# Minibinder interface with a Myxococcia translational machinery protein

The binder covers an exposed strand of the target, a translational machinery protein from Myxococcia, along with the loop leading into it and the helices on either side. This surface offers backbone groups and nonpolar side chains in the middle, with charged residues around the rim.

Target sequence: MALHTVIWIDHSQARIFDFDDESVHEVDVEAPHRHVRSRAAVSGRKEDSSGFFHDVAEKLNADHELLITGPSDAKLGLIKHIHAHHAALVPNIVGVETVDHPSDGQIVAYAKKYFRAADRLR

Starting binder, 89 residues: MSKEKYLSEEEQKVLEKIIKITDEELKRLIKDLSKKTKRYLKMQLRNIKRSLERGSDDFIINAYILYIVLLSPLNPEGLKLFKKILKEN

Co-folded model of the target and the binder:
């Protein structure tokens, strides 16, 4: 009945799953390609990545609780972007989890377990 | 160390108190909050504690999430709670 969202995000892509007990709807967003110069020096990429995070945030529903997963600090980049530019989404962010390269089924199964446990805290 | 860059000094102090909070202290602090806010706080405490147990950098990100949600203009109960925790020793 309640609709939830789980996203898996890294520096290359985002896989967004809207789901309830009976159905799953997936939307994917790819990060834009970049010129490769020096990878070792980099922290100034937030301006380069803002278009990607904007596209991701535009796919999210402000009425859904949102679990953000992924292997790297792209999770934090997305959260900072939402905080700065998509205030309506902020109240729905329920947490982050580090998840390394799961299948789509594994992401959704993990999220169902997560939200079932969260429902017990009522 | 660079993780402290994401939290203000006041936020770090509140986080330190929340990590050490007993069940009795938590019940007292959240007693008058709505069911929605109580559920959210319990979830965030669980997330932070799990992250710490695993040694995962996710604990600082979960702490950041807690603060942006509590301090959101859309959540006036959160701001009052943050200030209450900061004042108690």
């Amino acid at each position: 009945m309640a609709l939830h969202t789980v996203i898996w995000i890294d520096h290359s892509q985002a896989r967004i799953f809207d789901f309830d007990d009976e159905s799953v709807h997936e939307v994917d967003v790819e990060a834009p390609h970049r010129h490769v110069r020096s990878r070792a020096a980099v922290s100034g990429r937030k301006e380069d990545s803002s278009g990607f995070f904007h596209d991701v945030a535009e796919k999210l529903n402000a009425d859904h609780e949102l679990l953000i997963t992924g292997p790297s600090d792209a999770k934090l980049g997305l959260i900072k972007h939402i905080h700065a530019h998509h205030a309506a989404l902020v109240p729905n962010i329920v947490g982050v989890e580090t998840v390394d390269h799961p299948s789509d089924g594994q992401i959704v199964a993990y999220a169902k377990k997560y939200f079932r446990a969260a429902d017990r805290l009522r | 160390m660079s993780k402290e860059k994401y939290l203000s000094e006041e936020e770090q102090k509140v986080l330190e108190k929340i990590i050490k909070i007993t069940d009795e202290e938590l019940k007292r602090l959240i007693k008058d909050l709505s069911k929605k806010t109580k559920r959210y706080l319990k979830m965030q405490l669980r997330n932070i504690k799990r992250s710490l147990e695993r040694g995962s950098d996710d604990f600082i990100i979960n702490a950041y999430i807690l603060y942006i949600v509590l301090l959101s203009p859309l959540n006036p109960e959160g701001l009052k709670l943050f200030k209450k925790i900061l004042k108690e020793n």

All structures and effects described here come from computation, with no experimental measurement. Binder helices 3 and 4 lie along the target strand, and a loop near the binder's N-terminus reaches the target helix bearing L76 and K80. Each design is made from the running best, initially the starting binder.

## The charged rim

Design 1 makes the edits R39E and R54N. Think of the pair as a predicted downgrade to binding. Binder R39 forms salt bridges with target E65 and D119, and binder R54 with target E97. E39 only rests against target R122, and N54 has no steady partner. Losing positive charge opposite acidic residues is a likely cause, though the edits cannot be judged separately.

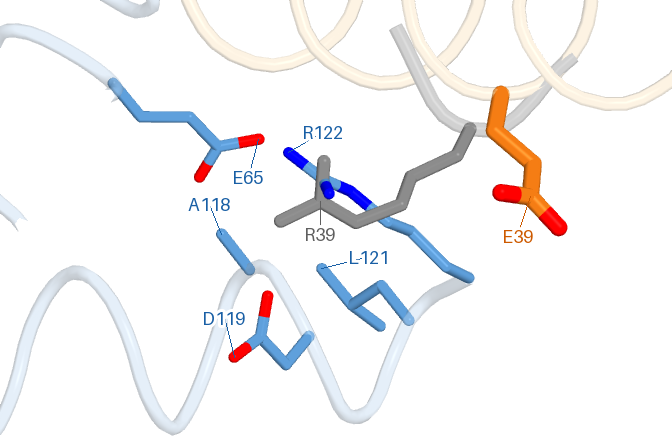
Binder R39E near target E65, D119 and R122, with the old side chain gray, the new one orange and target residues blue. In every panel, a dashed line is a polar contact in that particular model; the description keeps to bonds found in a majority of the models.

Design 2 combines Y6E, R39M and S56T, and the computed read is a probable loss in affinity. Binder M39 lies against target L121 and R122 but cannot form the arginine's salt bridges. Binder Y6 covers target L76 and K80, whereas E6 only grazes K80. Position 56 skims target T98 as either serine or threonine.

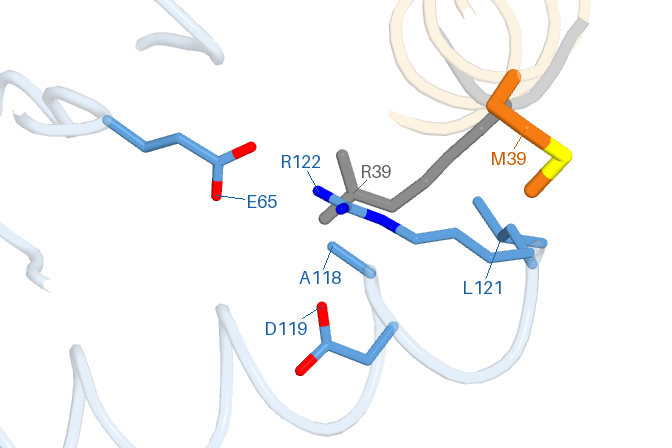
Binder R39M with target E65, D119, L121 and R122.

## The central strand and its flanks

Design 3 carries N47K alone, and its predicted binding is greatly weakened relative to the running best. Binder N47 hydrogen bonds to target Y114 and the backbone of target V94. The lysine variant cannot be placed reliably, so its contacts are unknown. A short amide that both donates and accepts hydrogen bonds plausibly fits here better than a long cation.

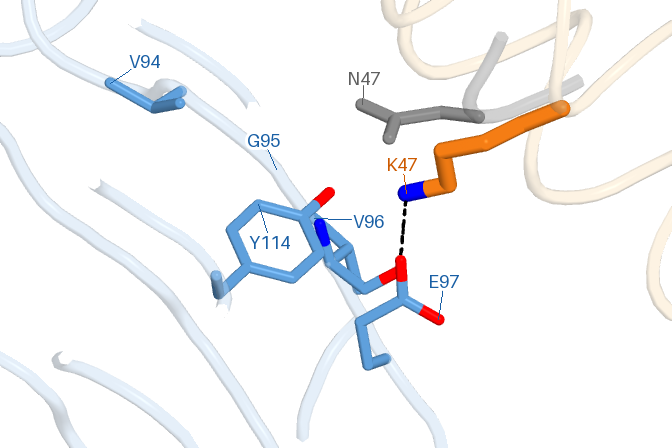
Binder N47K with target V94, G95, V96, E97 and Y114.

Design 4, the binder with N62L, is predicted to be a far weaker hit than the running best. Binder N62 hydrogen bonds to the backbone of target V96, which a leucine side chain cannot do. No dependable complex emerges, leaving it open whether the missing bond or leucine's branched shape is responsible.

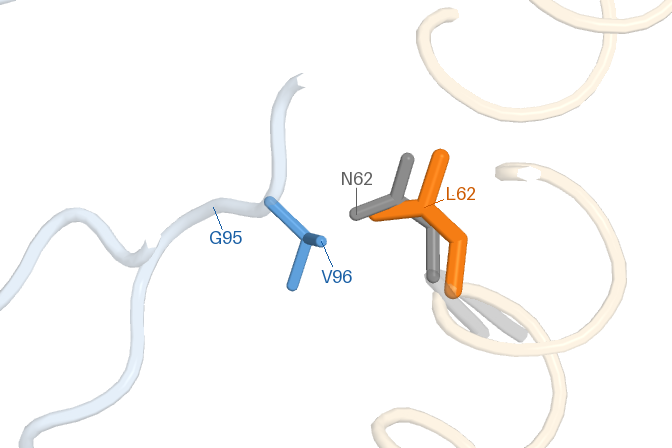
Binder N62L beside target G95 and V96.

Design 5, with Y6E and I61L, looks like a step backward in predicted binding. Binder L61 retains the isoleucine's contacts with target L76 and V96 and adds K75, while E6 again gives up the tyrosine's packing. Binder D58 also loses its salt bridge to target K75, and binder Y64 its hydrogen bond to target H83. Either edit could contribute.

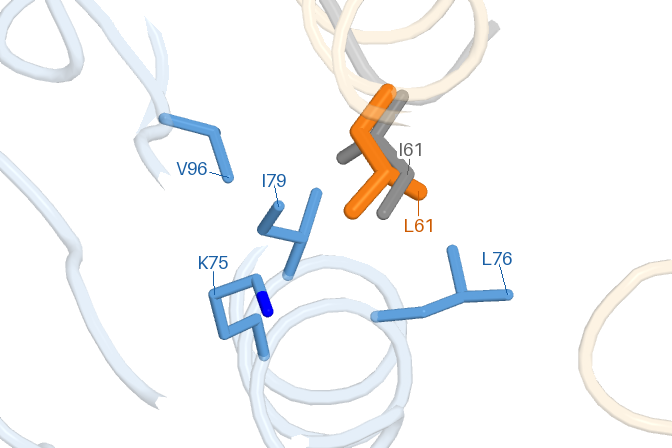
Binder I61L among target K75, L76, I79 and V96.

In design 6, the modelled effect of I18V, M43F and V69L on binding is a large reduction. Beforehand, binder M43 sits against target V94, A118 and L121, binder V69 against target V90 and P91, and binder I18 has no steady target contact. The variant's placement is too uncertain to show which change in shape matters.

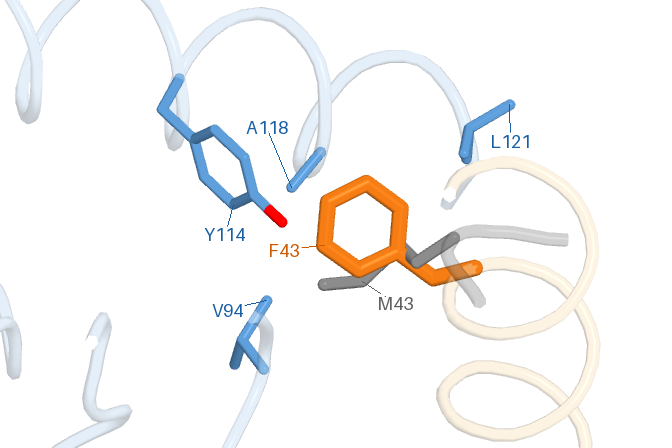
Binder M43F with target V94, Y114, A118 and L121.

Design 7 makes M43W, best thought of as a neutral edit for predicted binding. The tryptophan keeps the methionine's partners, extends to target Y114, A117 and R122, and hydrogen bonds to the backbone of target V94. Binder Q44 loses its own bond to that backbone, which may offset the gain. The starting binder remains the running best.

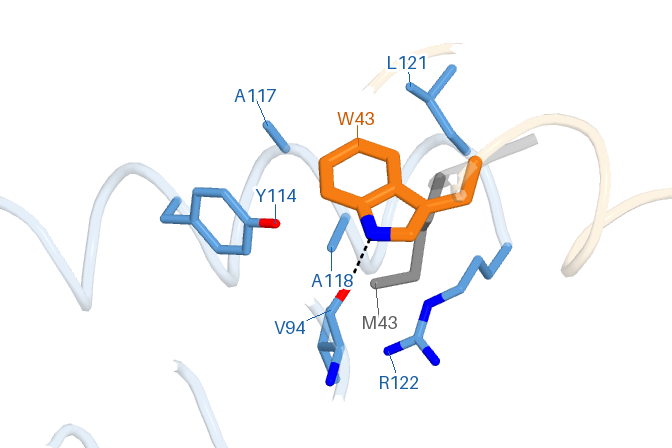
Binder M43W with target V94, Y114, A117, A118, L121 and R122.

## Helix 4 and the N-terminal loop

Design 8 pairs L7F with I68V, and the computed read is a probable gain in affinity. Binder L7 has no steady target contact, but F7 lies against target L76 and K80, and neighbouring binder Y6 gains hydrogen bonds to target D73 and K80. V68 touches target H83 and V90 as the isoleucine does. The added aromatic packing is the likelier explanation, although it is not isolated. Both edits carry forward.

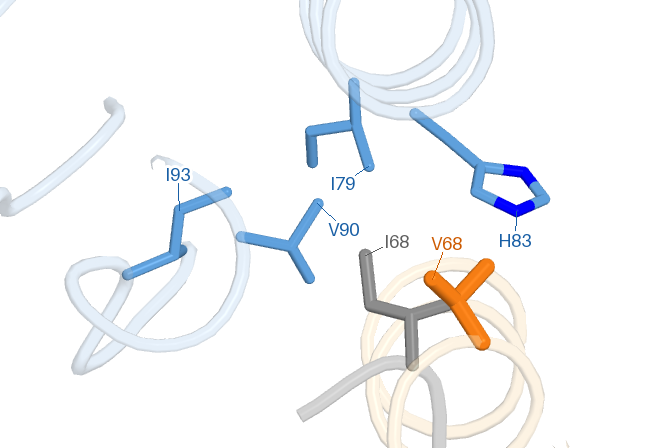
Binder I68V with target I79, H83, V90 and I93.

Design 9 introduces D58Y and Y64F, and the prediction calls binding greatly weakened. Binder D58 forms a salt bridge with target K75 and hydrogen bonds to target T98, while binder Y64 hydrogen bonds to target H83. The edits remove the carboxylate and hydroxyl involved, a plausible cost, but there is no trustworthy structure to confirm it.

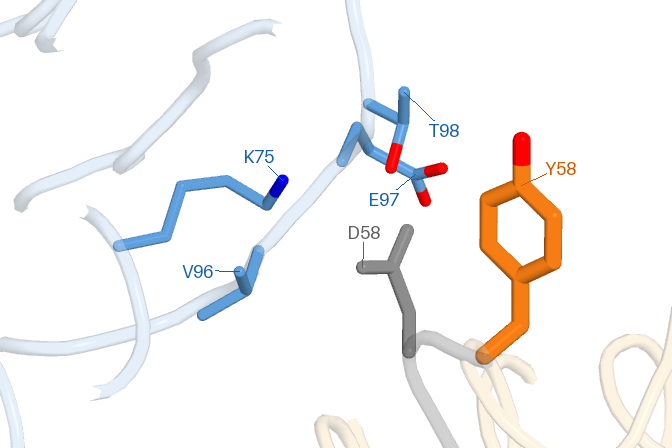
Binder D58Y with target K75, V96, E97 and T98.

Design 10, the binder with N62M, is a far weaker predicted hit than the running best. In this background binder N62 only brushes target V96, and the methionine variant finds no well-defined position on the target. So light a contact does not explain so large a drop.

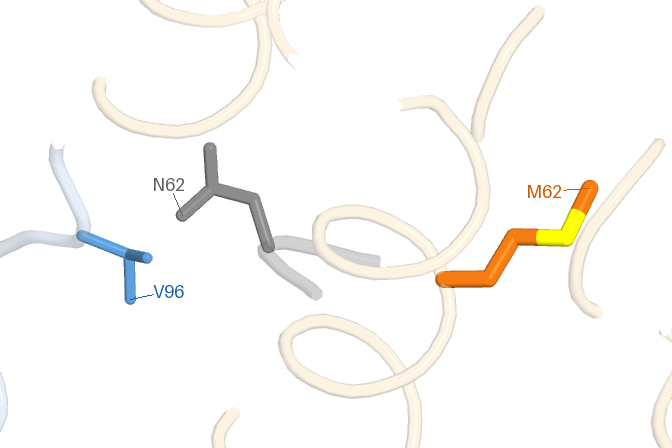
Binder N62M near target V96, with the variant laid onto the earlier design's pose.

Design 11, with M1F, F7A and R54Y, looks like a long step backward in modelled binding. Alanine removes the ring that meets target L76 and K80, and tyrosine removes the charge that pairs with target E97. Binder M1 only skims target D73 and L76. The new contacts are unresolved, but the lost ring and charge are reasonable suspects.

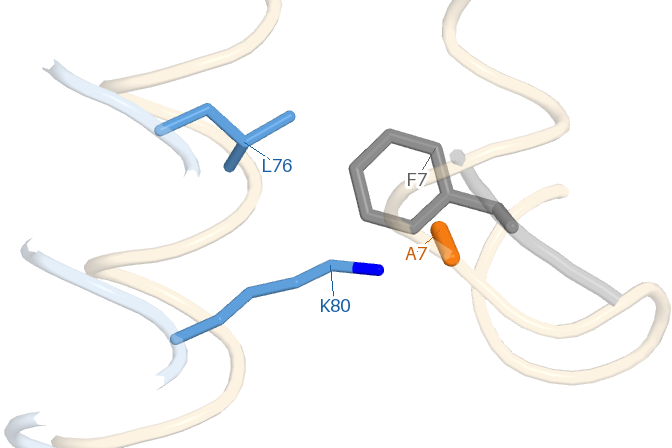
Binder F7A near target L76 and K80, with the variant laid onto the earlier design's pose.

In design 12, the predicted effect of P73K on binding is an improvement. Neither residue at this helix 4 position makes steady contact with the target. Elsewhere, binder Y6 gains packing against target K80, and binder Y64 trades packing on target L76 for H83. Replacing proline may let the binder's backbone settle differently, though the contacts give no direct explanation. P73K carries forward.

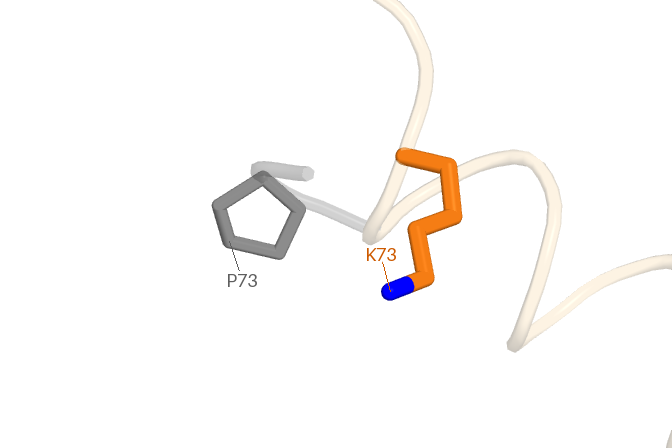
Binder P73K, with the old binder laid onto the new pose and no target residue close enough to draw.

## Around the target loop before the strand

Design 13 combines Y40L, N62M and I65V. Think of the set as a predicted upgrade to binding. Binder Y40 hydrogen bonds to the backbone of target V90 and I93, whereas L40 nestles against target E65, P91, N92 and V94. M62 stretches along target I93 through V96, and V65 keeps the isoleucine's contacts with target I79 and I93. Binder R39 recovers its salt bridges to target E65 and D119, absent in design 12, while binder N47 loses its bond to target V94.

All three edits carry forward. N62M alone fares badly in design 10, so its effect appears to depend on context. The smaller residues at binder positions 40 and 65 may make room for it, though P73K is also present now.

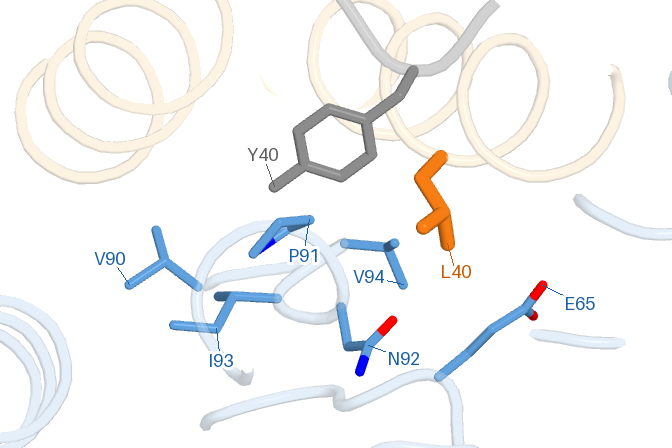
Binder Y40L with target E65, V90, P91, N92, I93 and V94.

Design 14 makes V68Q, and predicted binding is about unchanged relative to the running best. Glutamine keeps the valine's contact with target H83 and adds a hydrogen bond to it, and binder R54 gains one to target Y110. The cost of taking an amide out of water may cancel the benefit. V68 stays.

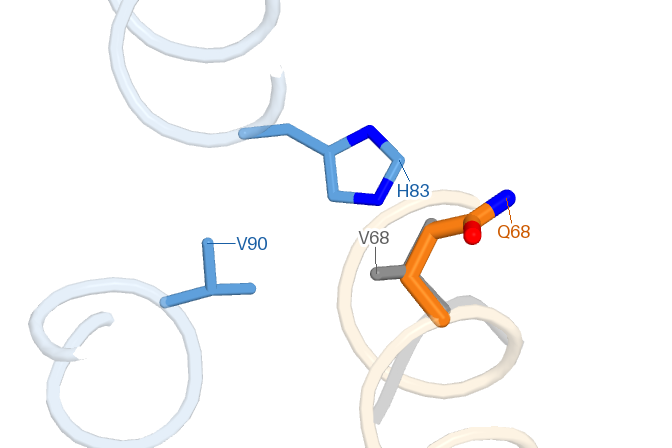
Binder V68Q beside target H83 and V90.

Design 15, the binder with F7E and V69I, is computed to be a far weaker hit. Binder E7 has no steady contact where the phenylalanine meets target L76 and K80. I69 keeps the valine's partners, target V90 and P91, but binder L40 and M43 both lose touch with target E65. Losing the ring probably matters, and extra bulk at position 69 may also shift the fit.

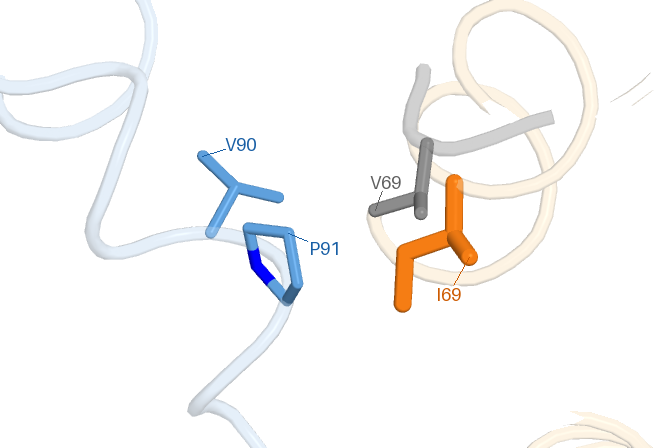
Binder V69I beside target V90 and P91.

Design 16, with L40V, M43Y and Q44M, looks like a major step backward in predicted affinity. Of the leucine's partners, V40 keeps only target V94. Y43 leaves target E65, V94 and F115 for Y114, A117 and A118, and M44 cannot make the glutamine's hydrogen bonds to the backbone of target P91 and I93. Binder R39 also loses its bridge to target E65, and binder N47 its bond to target V96, suggesting a general loosening of helix 3.

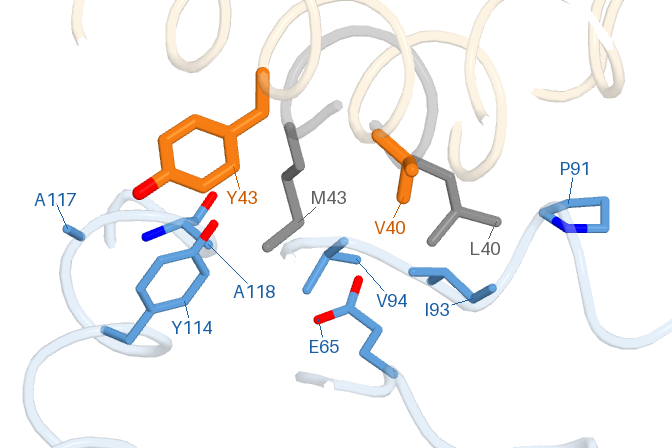
Binder M43Y and L40V with target E65, P91, V94, Y114 and A118.

In design 17, the expected effect of Q44F and Y64N on binding is a large reduction. F44 touches target V94 and G95 but forfeits the glutamine's backbone hydrogen bonds. Binder Y64 lies against target I79 and K80 and bonds to H83, whereas the shorter N64 hardly reaches that helix. Binder L40 also loses target P91 and N92. Both helices give up interactions, so neither edit can be singled out.

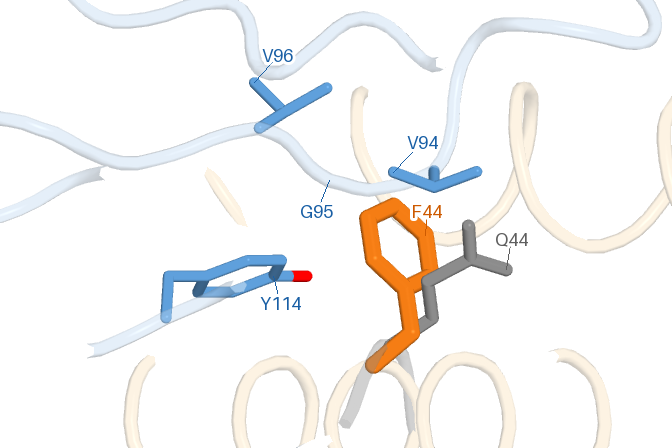
Binder Q44F near target V94, G95, V96 and Y114, with the old binder laid onto the new pose.

## The whole interface

The overall best is design 13, which carries L7F, Y40L, N62M, I65V, I68V and P73K. It is predicted to bind far better than the starting binder, and its interface is modelled with confidence.

Final sequence: MSKEKYFSEEEQKVLEKIIKITDEELKRLIKDLSKKTKRLLKMQLRNIKRSLERGSDDFIIMAYVLYVVLLSKLNPEGLKLFKKILKEN

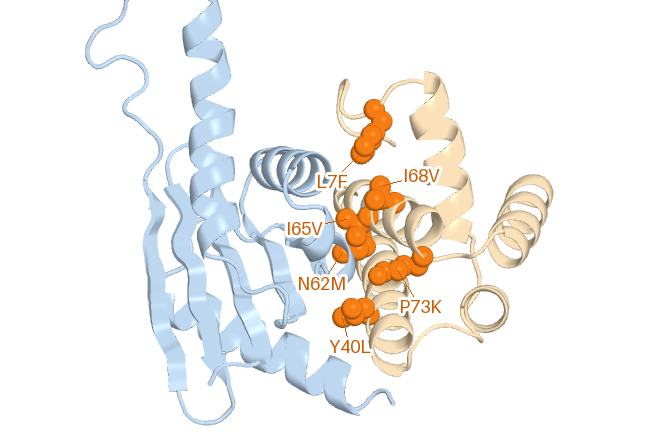
The final complex, with the target pale blue, the binder pale orange and side chains that differ from the start as orange spheres.

Along the target strand and its loop, the predictions favor nonpolar packing interleaved with amides that reach the backbone. Binder L40, M43, I61, M62, V65 and V69 supply the packing, while Q44 bonds to target P91 and I93, and N47 to target V96, E97 and Y114. Against the target helix running from L76 to H83, they favor aromatic residues at binder positions 6, 7 and 64. At the rim they favor complementary charge: binder R39 opposite target E65 and D119, binder R50 and R54 opposite target E97, and binder D58 opposite target K75.

The predictions disfavor designs that strip those rings or charges or replace the amides at 44 and 47, although much of that evidence comes from combined edits. Extra contacts alone, as with binder W43 or Q68, bring no clear predicted gain. At binder position 62, avoid treating a nonpolar swap as safe by itself: methionine is favored only in the design that also has L40, V65 and K73.